Side-chain swaps in an antibody Fv against a thiol-disulfide isomerase

The target is a thiol-disulfide isomerase from Alteromonadaceae: MKIAFFTGPQCCLCDDADELLRQSSVYEQLQITKHNIRDNTDHYHLYAVRIPVLKREDNGVELGWPFTLDELELFLK

The starting Fv, with heavy (HC) and light (LC) chains each numbered sequentially: VH: QITLKESGPTLVKPTQTLTLTCTVSGFSLTSNHVHWIRQPPGKALEWLGVITETGRTLYNAAFMSRLTITKDNSKNQVVLTMNNMDPVDTATYYCARTEVLEEDGHYWGQGTLVTVSS VL: DIQMTQSPSSLSASVGDRVTITCKASQDIGVFFAWYQQKPGKAPKLLIYDATNRETGVPDRFSGSGYGTDFTFTISSLQPEDIATYFCQQYYDLPYTFGQGTKLEIK

Every structure and effect on binding described here comes from computation, not from measurement.

The first variant is LC Asp50Gly, at a CDR-L2 aspartate that rests against target Thr41 and His45 and hydrogen-bonds to the histidine. By the model it is less likely to bind, so the starting design remains the parent. No reliable pose emerges, but glycine has no side chain to supply those contacts.

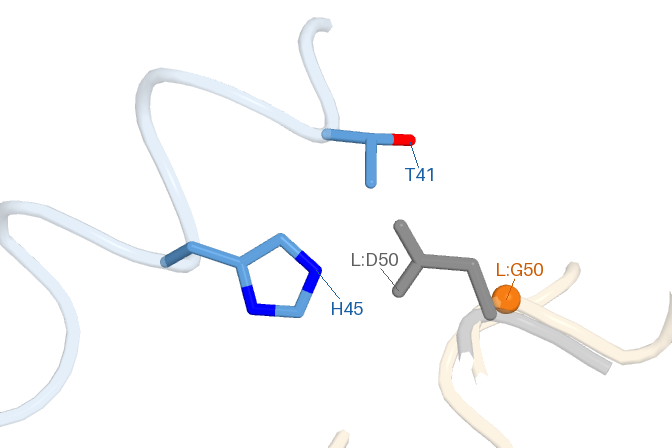
LC Asp50Gly beside target Thr41 and His45, with the old side chain gray, the new residue orange and the target's residues blue. Here and below, any dashes link polar atoms that lie close in one sampled model; only those that persist from model to model count as bonds in the text.

HC His33Val changes a CDR-H1 histidine that leans on target Val49. The model finds this variant far more likely to bind, and it becomes the parent. The valine touches both target Val49 and Arg50, and HC Thr52 now reaches Val49 too. A compact nonpolar group probably fits this hydrophobic spot better than a polar ring.

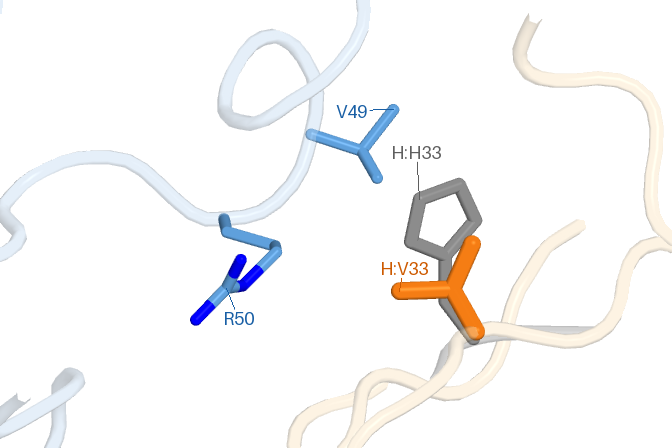
HC His33Val with target Val49 and Arg50.

HC Glu53Gln/LC Asp50Tyr alters the glutamate salt-bridged to target Arg50 and the aspartate bonded to target His45. Predicted binding becomes much less likely, and the parent stays. The variant cannot be placed with confidence, so lost charge and added bulk are only possible causes.

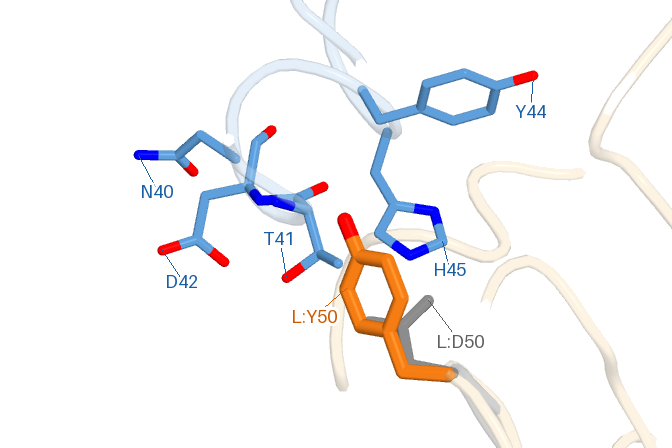
LC Asp50Tyr, overlaid on the parent's pose, near target Thr41, Tyr44 and His45.

In LC Phe32Tyr/Asp93Phe, the original phenylalanine lies against target Arg38 and Tyr44, while the aspartate forms a salt bridge with Arg38. The pair is less likely to bind in the model and is dropped. The tyrosine keeps the ring contacts and hydrogen-bonds to the Arg38 backbone, whereas LC Phe93 merely rests on that arginine. Losing the charge pair may outweigh the new bond, though this variant cannot separate the swaps.

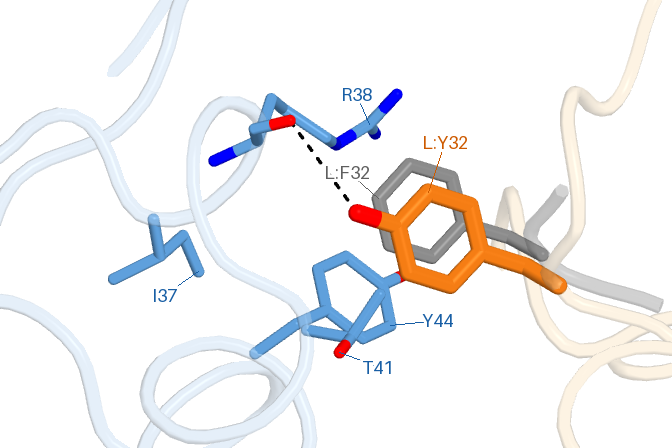
LC Phe32Tyr with target Ile37, Arg38, Thr41 and Tyr44.

LC Phe32Arg replaces that same CDR-L1 ring on target Arg38 and Tyr44 with a flexible cation. The model rates it far less likely to bind. The arginine still touches Tyr44 and hydrogen-bonds to target Thr41 and the Arg38 backbone, but no longer nestles against Arg38, and LC Tyr92 loses a hydrogen bond to that residue. Positive charge is probably unwelcome so near a target arginine.

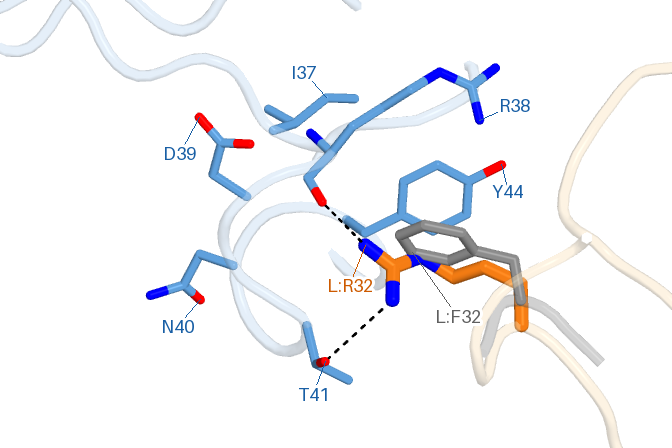
LC Phe32Arg among target Arg38, Thr41 and Tyr44.

HC Glu53Arg reverses the charge of the CDR-H2 residue paired with target Arg50. Binding is far less likely, by the model. Although the new arginine finds a salt bridge with target Glu62, it sits close to Arg50. HC Thr52 also slips off target Val49, and HC Thr54 loses its packing against target Trp65. Repulsion plausibly unsettles the loop.

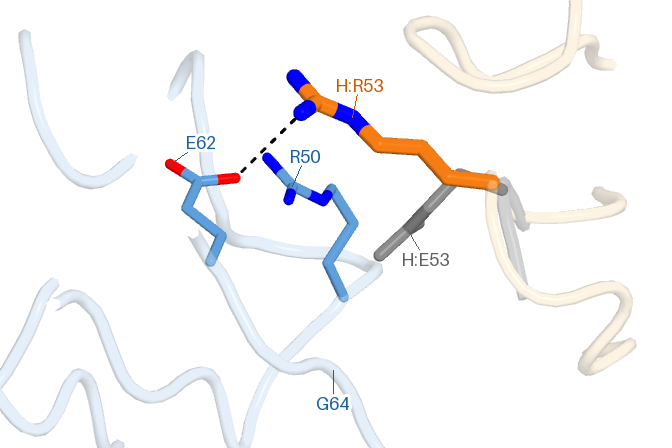
HC Glu53Arg with target Arg50, Glu62 and Gly64.

HC Thr52Val trades a hydroxyl for a methyl on a CDR-H2 residue touching target Val49. This variant is modelled as more likely to bind, so the swap joins HC His33Val in the parent. The valine contacts both Val49 and Arg50, while HC Arg56 gives up a hydrogen bond to the target backbone at Val49 and gains one at Trp65. A similar shape with less polarity seems to suit this patch.

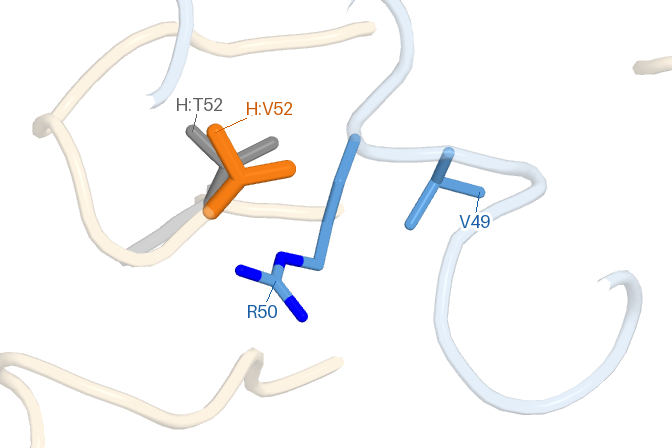
HC Thr52Val against target Val49 and Arg50.

HC Thr54Ile removes another CDR-H2 hydroxyl, from a threonine that sits on target Gly64 and Trp65 and hydrogen-bonds to the Trp65 backbone. The model judges it less likely to bind than the parent. Isoleucine retains only the Gly64 contact. This hydroxyl has a bonding partner, which may be why going nonpolar costs here although it helps at HC position 52.

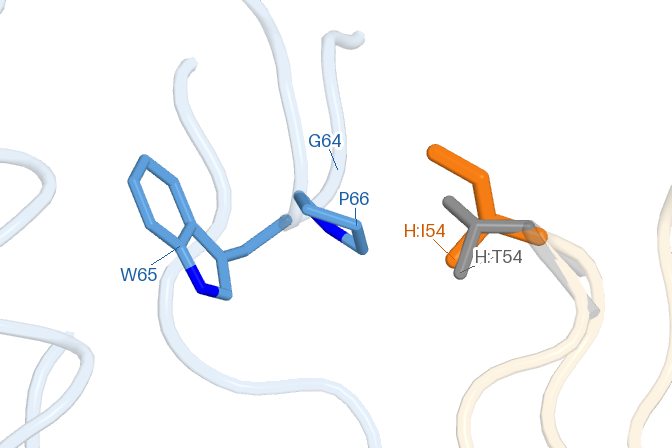
HC Thr54Ile beside target Gly64, Trp65 and Pro66.

LC Asp50Gln puts a longer, neutral side chain where aspartate touches target Thr41 and bonds to His45. The result is far less likely to bind, according to the model. Glutamine hydrogen-bonds to Thr41 but leaves His45, as does LC Tyr91. A new bond from the HC Val100 backbone to His45 apparently cannot replace a short acid beside that histidine.

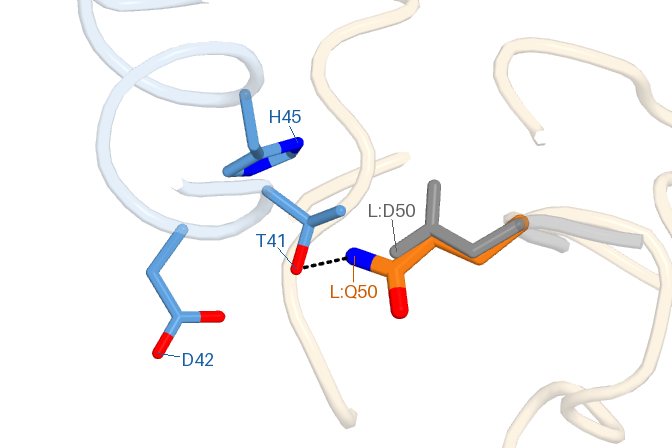
LC Asp50Gln with target Thr41, Asp42 and His45.

HC Thr54Leu returns to the threonine that lies along target Gly64 and bonds to the Trp65 backbone. Here the computed likelihood of binding falls sharply. Leucine touches both residues but cannot make the hydrogen bond, and HC Arg56 loses its own bond to Trp65. That extra loss could explain why leucine fares worse than isoleucine.

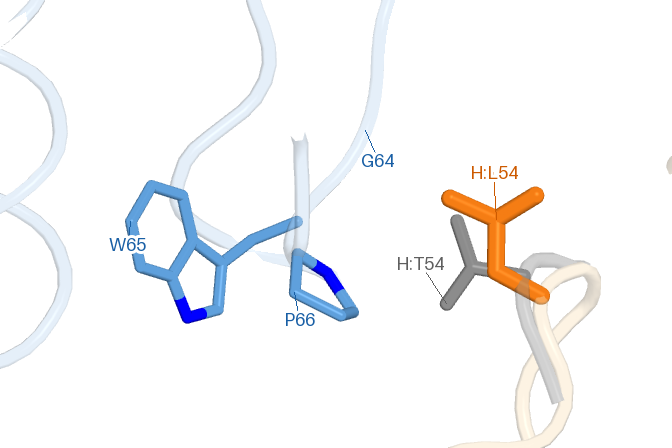
HC Thr54Leu near target Gly64, Trp65 and Pro66.

HC Glu53Trp/Arg56Ile replaces the salt-bridge partner of target Arg50, along with an arginine that touches target Leu13 and bonds to the backbone of Arg50, Ile51 and Trp65. The model makes this pair much less likely to bind. There is no trustworthy pose and no way to divide the blame, but neither new side chain could reproduce the old polar interactions.

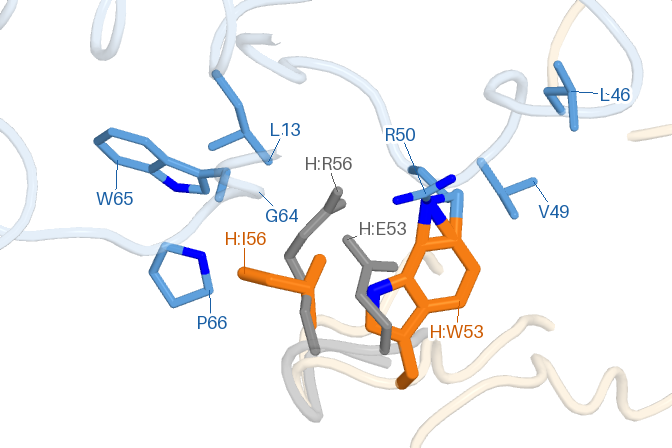
HC Glu53Trp/Arg56Ile with target Leu13, Val49, Arg50 and Trp65.

HC Leu58Asn exchanges a CDR-H2 leucine resting on target Val49 for a polar amide. It is predicted to be far less likely to bind. Asparagine only grazes Val49, and the LC Tyr92 backbone loses its bond to target Tyr44, though LC Phe32 gains contact with target Thr41. Thinner hydrophobic cover around Val49 is the likely cost.

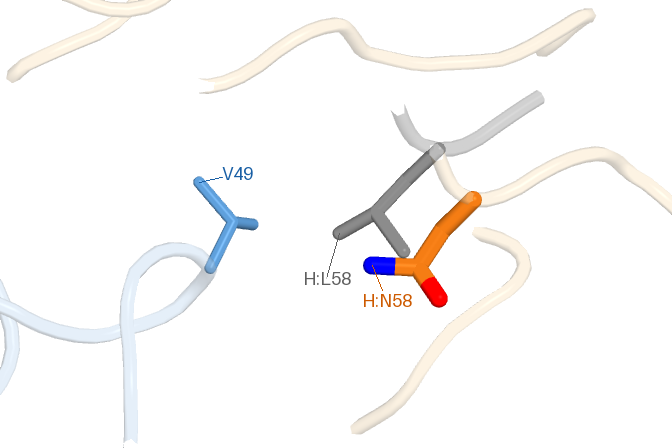
HC Leu58Asn next to target Val49.

LC Gly30Asp/Tyr92Asp changes a CDR-L1 glycine with no lasting target contact and a CDR-L3 tyrosine that lies against target Arg38 and hydrogen-bonds to it and to Tyr44. The variant is more likely to bind, by the model, and both swaps enter the parent. LC Asp92 keeps the backbone bond to Tyr44 and takes over the Arg38 salt bridge from LC Asp93, while LC Asp30 just brushes Arg38. More negative charge around that arginine probably helps, but neither swap is tested alone.

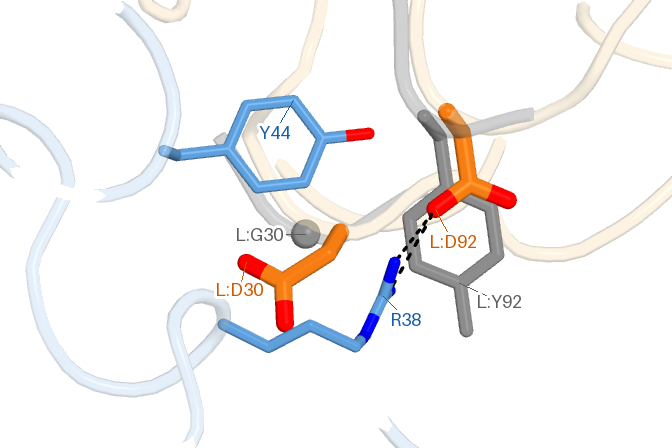
LC Gly30Asp/Tyr92Asp with target Arg38 and Tyr44.

LC Phe32Tyr, now by itself, adds a hydroxyl to the ring against target Arg38 and Tyr44. The model finds it about as likely to bind, so the parent keeps phenylalanine. The ring contacts persist, the tyrosine bonds to the Arg38 backbone, and the LC Asp92 backbone gains a bond to Arg38. These contacts do not explain the lack of benefit. The result does point to LC Asp93Phe as the liability in the earlier pair, although the parent has since changed.

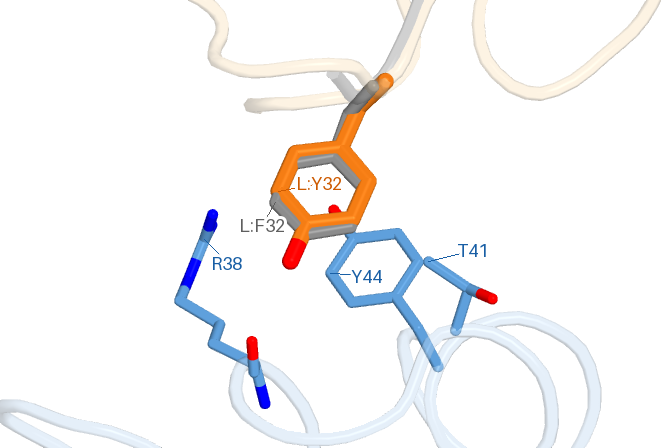
LC Phe32Tyr beside target Arg38, Thr41 and Tyr44.

HC Thr54Ser/Leu58Phe trims the threonine on target Gly64 and Trp65 and enlarges the leucine on target Val49. Modelled binding is less likely, and neither swap is kept. Serine preserves the bond to the Trp65 backbone without the packing, and phenylalanine hardly reaches Val49, which HC Val50 also leaves. HC Arg56 now rests on Trp65 but loses its bond there and its contact with target Leu13. Either change in shape could be responsible.

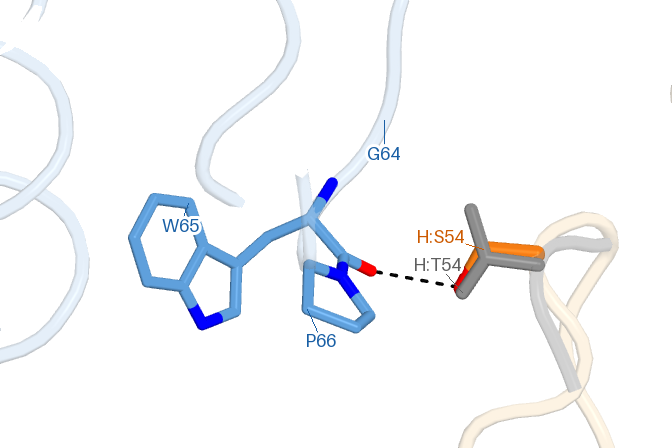
HC Thr54Ser with target Gly64, Trp65 and Pro66.

The best design overall carries HC His33Val/Thr52Val and LC Gly30Asp/Tyr92Asp, has a confidently predicted interface, and by the model is far more likely to bind than the start: VH: QITLKESGPTLVKPTQTLTLTCTVSGFSLTSNVVHWIRQPPGKALEWLGVIVETGRTLYNAAFMSRLTITKDNSKNQVVLTMNNMDPVDTATYYCARTEVLEEDGHYWGQGTLVTVSS VL: DIQMTQSPSSLSASVGDRVTITCKASQDIDVFFAWYQQKPGKAPKLLIYDATNRETGVPDRFSGSGYGTDFTFTISSLQPEDIATYFCQQYDDLPYTFGQGTKLEIK

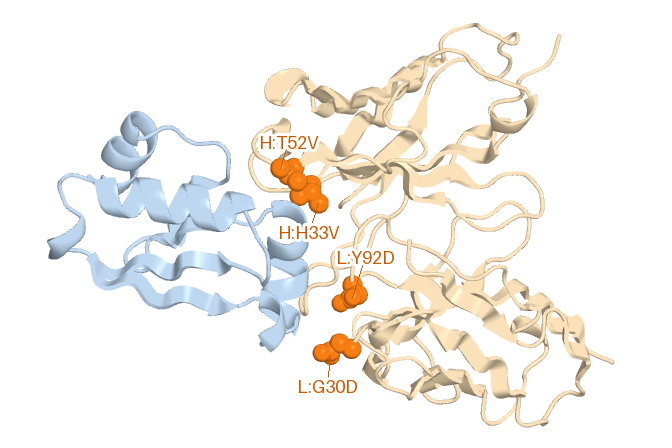
The whole final complex, target pale blue and binder pale orange, with side chains that differ from the start as orange spheres.

Against this target, the predictions favor aliphatic side chains around target Val49, with valine at HC positions 33 and 52 and leucine at 58, alongside the unvaried HC Val50. They also favor acids facing the target's arginines and histidine: HC Glu53 at Arg50, LC Asp50 at His45, and LC Asp92, tested only with LC Asp30, at Arg38. An aromatic ring at LC position 32, either phenylalanine or tyrosine, suits target Arg38 and Tyr44. The target backbone at Trp65 appears best served by HC Thr54, which both packs and hydrogen-bonds, supported by HC Arg56.

The predictions argue against positive charge at HC position 53 or LC position 32, larger nonpolar groups at HC position 54, a polar amide at HC position 58, and giving up LC Asp50. A new hydrogen bond or salt bridge seems a poor trade when it disrupts the packing around it.